User: How can a nanobody cover a site that mixes greasy side chains with exposed backbone and charged groups, when burying a polar atom without a partner costs energy? The target is 3-hydroxyacyl-ACP dehydratase from Chitinophagaceae.

Target: MLQENILELVPQRPPFLMIDGVLASDDKKTVTSFIIKEDNILVKDGKFSEAGLIENIAQTAAARAGVTALRKNKPVAIGYIAAVQNLEIIALPEVNNTIHTEITADNEILNVLLISGTATCNGKLLAKCNMKIFIDQNKKPQT

Starting nanobody: QVQLVESGGGLVQPGRSLRLSCAASGYDLRFNILAWYRQAPGKQRELVASIDFSGSTYYADSVKGRFTISRDNGKNTVYLQMNSLKPEDTAVYYCNVPSVDYWGQGTQVTVSS

Backbone model:
Amino acid sequence: MLQENILELVPQRPPFLMIDGVLASDDKKTVTSFIIKEDNILVKDGKFSEAGLIENIAQTAAARAGVTALRKNKPVAIGYIAAVQNLEIIALPEVNNTIHTEITADNEILNVLLISGTATCNGKLLAKCNMKIFIDQNKKPQT
Amino acid sequence: QVQLVESGGGLVQPGRSLRLSCAASGYDLRFNILAWYRQAPGKQRELVASIDFSGSTYYADSVKGRFTISRDNGKNTVYLQMNSLKPEDTAVYYCNVPSVDYWGQGTQVTVSS
């Protein structure tokens, strides 16, 4: 587990924060963990939603950018999901489970990050997709 | 650059309705969560409602059954239909994109007899 506090890595905050911490981040891959609590805003009928899994994958990409920014002593930028492609939802995980999400940085062109992401629970695939993440380098998080 | 502009606020009597709009410019919000917050005088901002790209919604307990959030991706706009308004709903209402942490300037809603 990396030592960085997740709140220092990503601009998202409760109730919309969908990752707990970064387990590993290198030049190609980033892995996060997240415990699904019953009061999570994206839980419906005891299960983490499709939107929750998509946010979790996107926030793993944000966390990767945050780790890179802090290691270079640069401010954390904000970003948004510009596109979701090739989305497959295999299963929705129940509350009290921990999900692990891995993203691979496929390419970065200007302010657009292209990633491939997978979310798993207990070794079983939950979701996978490709995403385009736009990074807004001129806007910083507000309180 | 992203800009969020709220409109539709005003002064109304209890029991009446208002519809708030938030138009976004600068980028397409289709794949992002959209939210409405409100802030009454002397209080912290509180989440009122949110809607994700699949159309699934969340409502705070205080507004459930009275308020409806919706989105029009073609107009890059999110709405808040507020029915059966109460004096307790008096606040400045802000739209927000949580992942971008962008906020509009807000629109005042005042519910008073």

Expert: It has to match both shape and polarity. Every structure and binding outcome here is computed rather than measured. Numbering runs sequentially along each chain, without an antibody scheme.

User: Do the binder replacements S50→H and D52→L weaken or strengthen its grip?

Expert: They greatly weaken the predicted grip. In the starting CDR2, S50 rests against target F16 and D52 against target A51. The new design cannot be placed reliably, so crowding by the bulkier pair is only a guess.

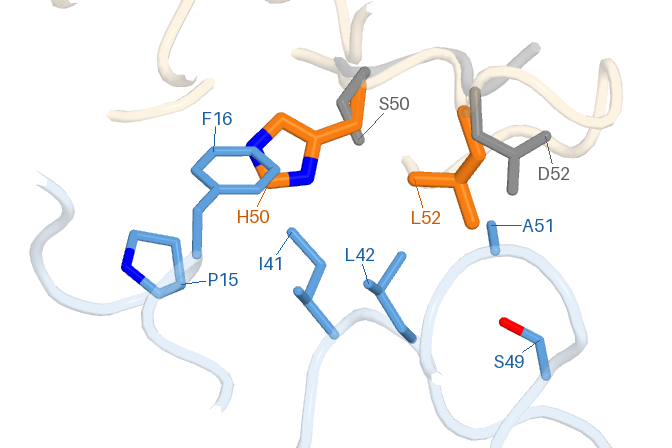
S50→H and D52→L overlaid on the earlier pose near target F16, L42 and A51, with old side chains gray, new ones orange and target residues blue. The close-ups each come from a single predicted structure, whose polar contacts are dashed; the text follows the consensus of the predictions, so the two can differ.

User: Does D101→N tend to improve or spoil binding?

Expert: It improves predicted binding and becomes the baseline. This CDR3 residue gives up packing against target P141 and Q142, but keeps its hydrogen bond to the Q142 backbone and adds one between their main chains. A neutral amide may sit more comfortably there than a carboxylate.

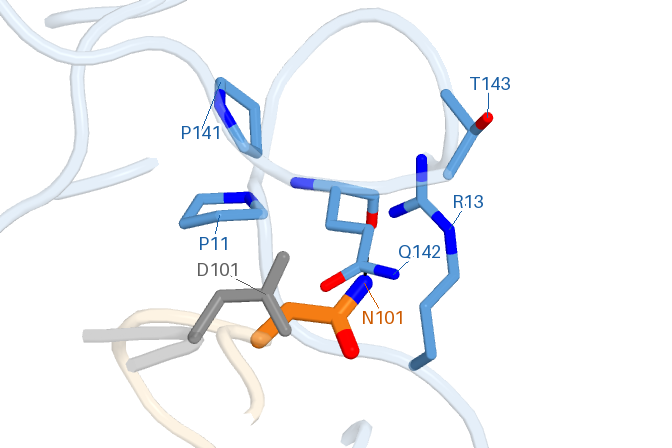
D101→N beside target P141 and Q142.

User: If the binder carries Y58→L, does binding get stronger?

Expert: No, it is predicted to weaken. Either CDR2 side chain touches target I41, but binder A35 loses contact with target F16. The broad ring perhaps seats this face better than leucine does.

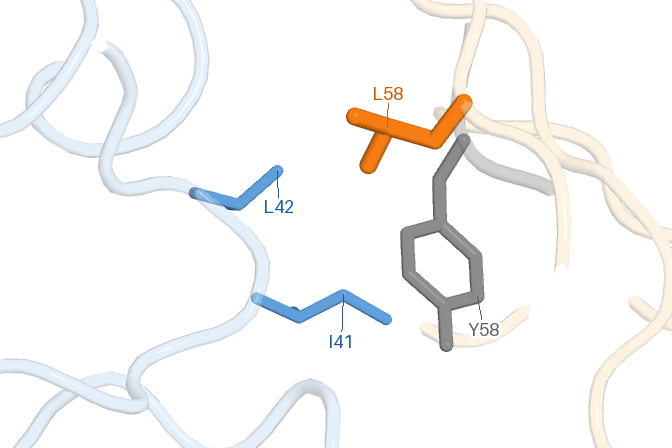
Y58→L beside target I41 and L42.

User: Describe the change in predicted affinity from Y27→V with N101→S.

Expert: Predicted affinity holds about steady, so the baseline stays. In CDR1, the smaller valine still meets target Y80 but no longer F134. S101 keeps the main-chain bond to target Q142, which needs no particular side chain, and leans on target P141.

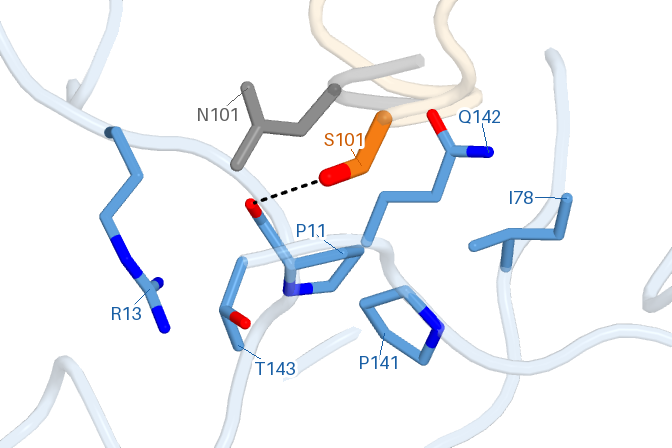
N101→S beside target P141 and Q142.

User: So if I introduce F53→L and V100→I, does binding go down?

Expert: No, modelled binding stays about level, and neither is kept. In CDR2, L53 reaches target A51 as well as I54. In CDR3, I100 retains target I78 but loses Y80. Gains and losses may cancel.

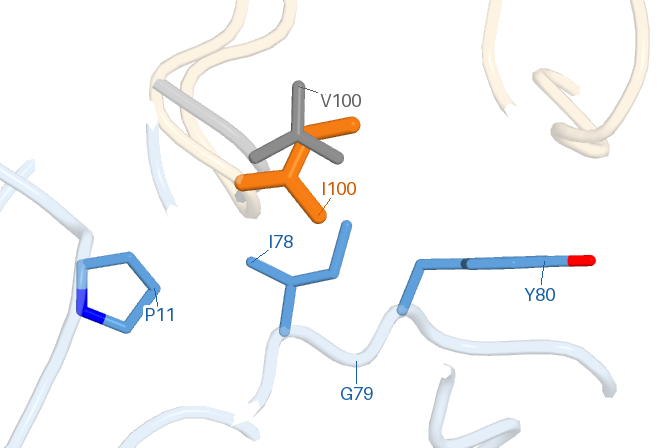
V100→I beside target I78 and Y80.

User: Do S99→T and V100→I weaken or strengthen the grip?

Expert: They sharply weaken the predicted grip. Where S99 only grazes the target, T99 hydrogen-bonds to its Q12 and E55, and I100 keeps valine's partners. Binder L29 and N32 lose packing, but that also happens in the previous design, so the contacts leave this drop unexplained.

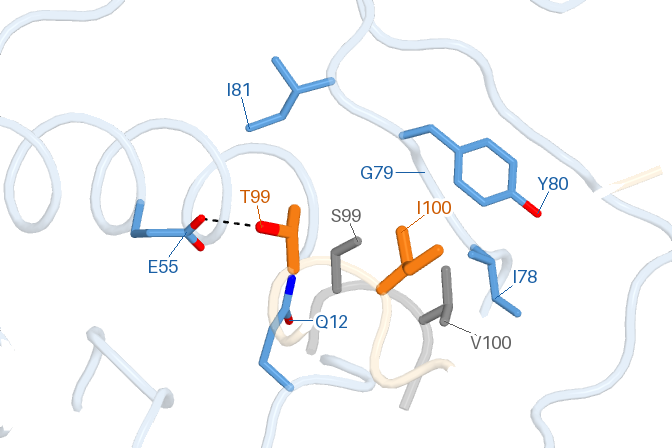
S99→T and V100→I near target Q12, E55, I78 and Y80.

User: Do Y27→F, N32→W and Y102→F improve or spoil binding?

Expert: They spoil predicted binding badly. F27 lets go of target Y80 and F134. W32 lies against target Y80, giving up asparagine's hydrogen bond to the target's I81 backbone. F102 adds target I78 and Q142 to its K139 contact, apparently without compensating. No single replacement can be blamed.

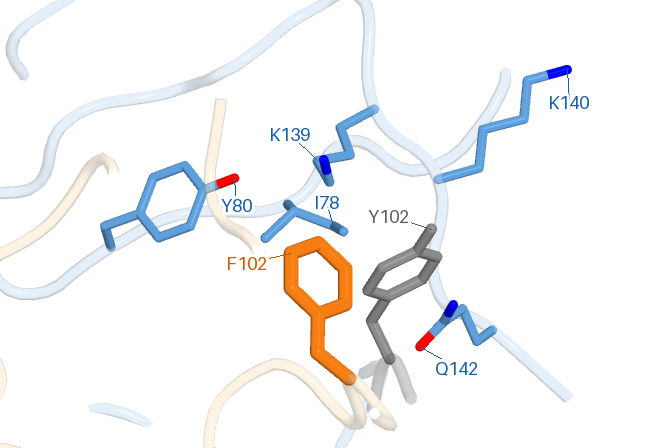
Y102→F beside target I78, K139 and Q142.

User: With L29→Q, does binding get stronger?

Expert: No, it is expected to be much weaker. In CDR1, leucine touches target Y80, while glutamine finds no lasting partner. Other designs lose that contact harmlessly, so leucine may also support the loop's shape.

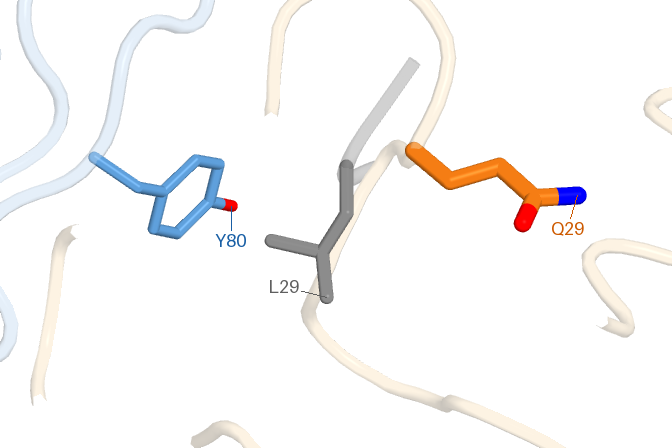
L29→Q near target Y80.

User: How does predicted affinity change with N32→M, F53→L and S56→G?

Expert: Predicted affinity rises, and all three enter the baseline. M32 trades the bond to target I81 for packing against target Y80, a ring that suits a flexible, nonpolar side chain. L53 again spans target A51 and I54, and binder Y37 gains target F16. Position 56 has no stable contact either way. The credit belongs to the set.

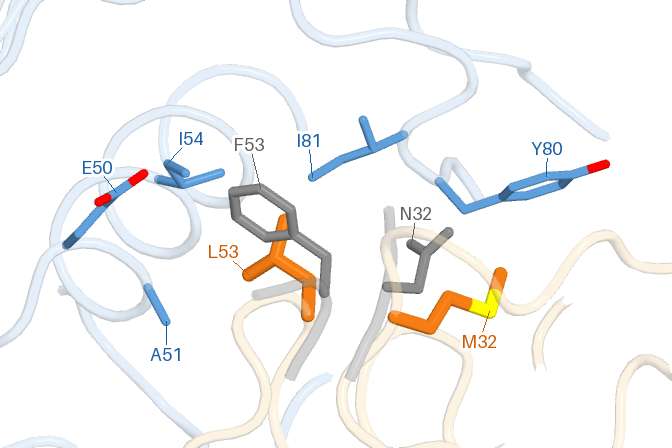
N32→M and F53→L near target A51, I54, Y80 and I81.

User: If I introduce S50→L, does binding go down?

Expert: Yes, predicted binding drops steeply, and no dependable pose emerges. Serine fits against target F16, in a space that probably cannot take leucine.

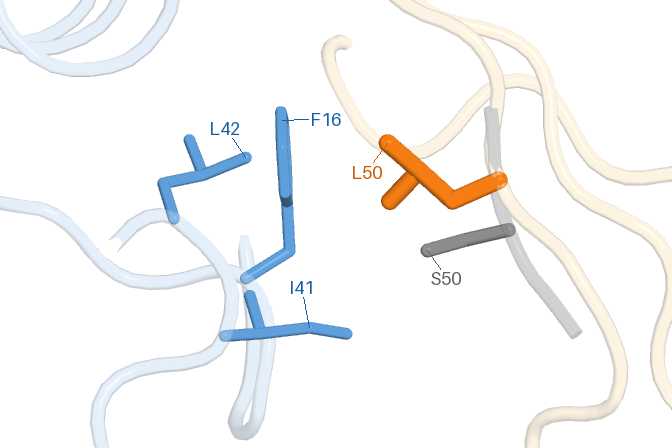
S50→L near target F16, I41 and L42.

User: Do F31→W, I33→V and L53→T weaken or strengthen the grip?

Expert: They greatly weaken the modelled grip. F31 in CDR1 lies along target I81 through V84, whereas tryptophan misses A82. V33 keeps isoleucine's partners, but T53 only brushes target A51 and I54. Poorer nonpolar fit is a plausible cause.

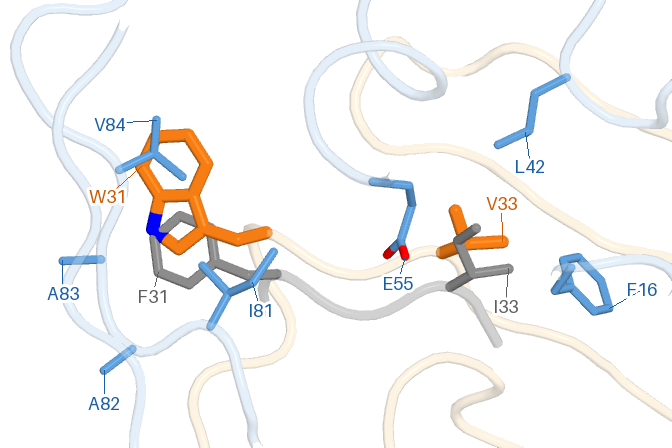
F31→W and I33→V near target F16, E55 and I81 through V84.

User: Do P98→A and V100→I improve or spoil binding?

Expert: They improve predicted binding, and both join the baseline. A98 keeps proline's contact with target F16, while I100 holds target I78 and releases Y80. Elsewhere, binder Y27 gains target I78 and a hydrogen bond to target D136. Removing proline's constraint may let CDR3 settle differently, though that replacement is not isolated.

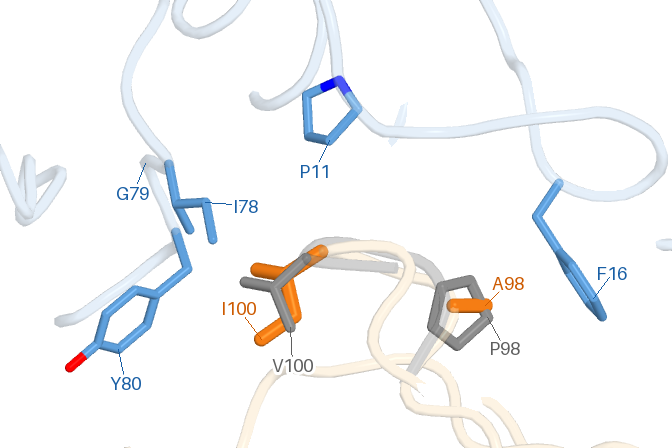
P98→A and V100→I near target F16, I78 and Y80.

User: If the binder carries M32→D, does binding get stronger?

Expert: No, computed binding weakens. Aspartate loses methionine's contact with target Y80, and binder Y27 parts from target I78 and D136. A short, charged side chain likely prefers water to that aromatic surface.

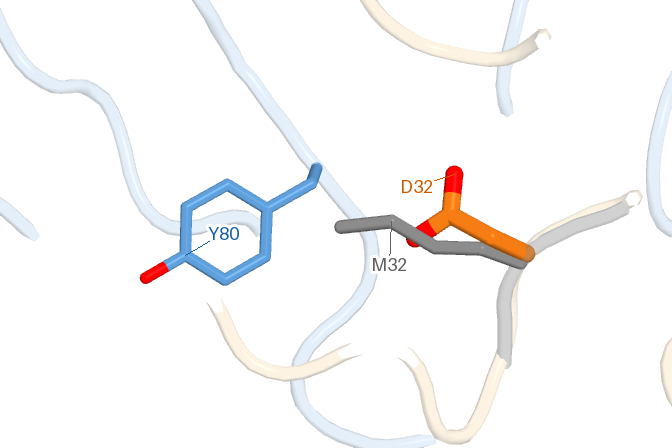
M32→D near target Y80.

User: What happens to predicted affinity with I33→V and N96→V?

Expert: Predicted affinity falls. V33 still meets target F16 and E55, while V96 in CDR3 loses asparagine's faint touch on F16. Binder Y27 and Y102 also slip off target I78. Thinner coverage of these nonpolar residues may be responsible.

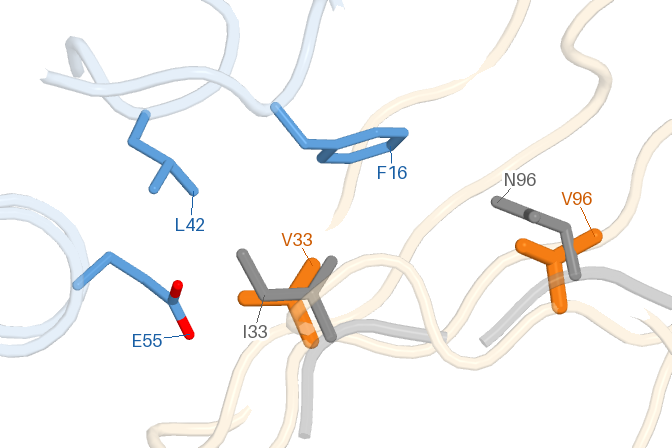
I33→V and N96→V near target F16, L42 and E55.

User: So with S50→G and I100→F, does binding go down?

Expert: Yes, it is predicted to drop. F100 reaches target P11 and Y80 in addition to I78, but glycine abandons target F16, and binder N101 loses a hydrogen bond to the target's P11 backbone. Either replacement could be at fault.

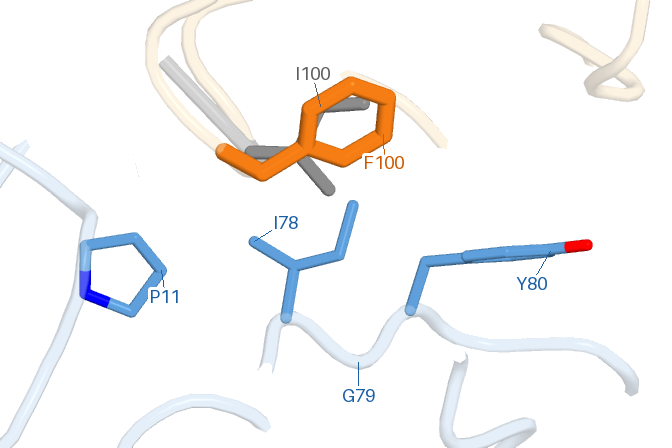
I100→F beside target P11, I78 and Y80.

User: Do F31→W, L53→R and I100→Y weaken or strengthen the grip?

Expert: They weaken the predicted grip severely. R53 swaps packing against target A51 and I54 for a salt bridge to target E50, and Y100 hydrogen-bonds to the target's G79 backbone. However, W31 again misses target A82, and binder Y27 loses target I78 and D136. The new polar links seem not to repay those losses.

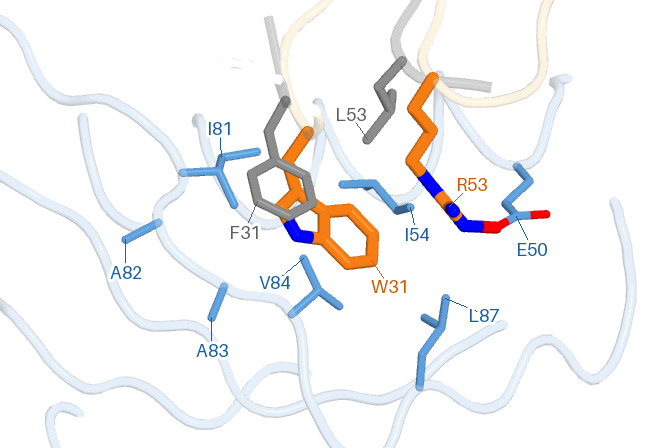
F31→W and L53→R near target E50, I54 and I81 through V84.

User: Which design comes out best overall?

Expert: The one carrying N32→M, F53→L, S56→G, P98→A, V100→I and D101→N. It is predicted to bind far better than the start, with a confidently modelled interface.

Its sequence: QVQLVESGGGLVQPGRSLRLSCAASGYDLRFMILAWYRQAPGKQRELVASIDLSGGTYYADSVKGRFTISRDNGKNTVYLQMNSLKPEDTAVYYCNVASINYWGQGTQVTVSS

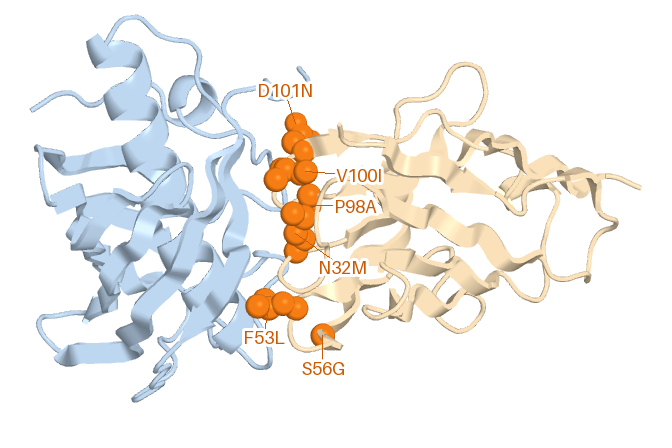
The final complex, with the target pale blue, the binder pale orange and the changed side chains as orange spheres.

User: What does this target want from a binder?

Expert: The predictions favor closely fitted, mostly nonpolar packing. Target F16 is surrounded by binder I33, A35, Y37, L47, A98 and a small serine at 50. Nearby, tyrosine beats leucine at 58 against target I41, and either leucine or phenylalanine at 53 covers target I54.

Along target I78 through V84, they favor phenylalanine at binder position 31, methionine at 32 and a branched aliphatic residue at 100, with leucine retained at 29. Neutral polar groups complete the interface, Y27 bonding to target D136 and N101 to the target's P11 backbone.

They disfavor bulk at 50, glutamine at 29 and aspartate at 32. Tryptophan at 31, polar residues at 53, threonine at 99 and aromatics at 100 are also suspect, though each appears only alongside other replacements. An added hydrogen bond or salt bridge does not by itself ensure better predicted binding.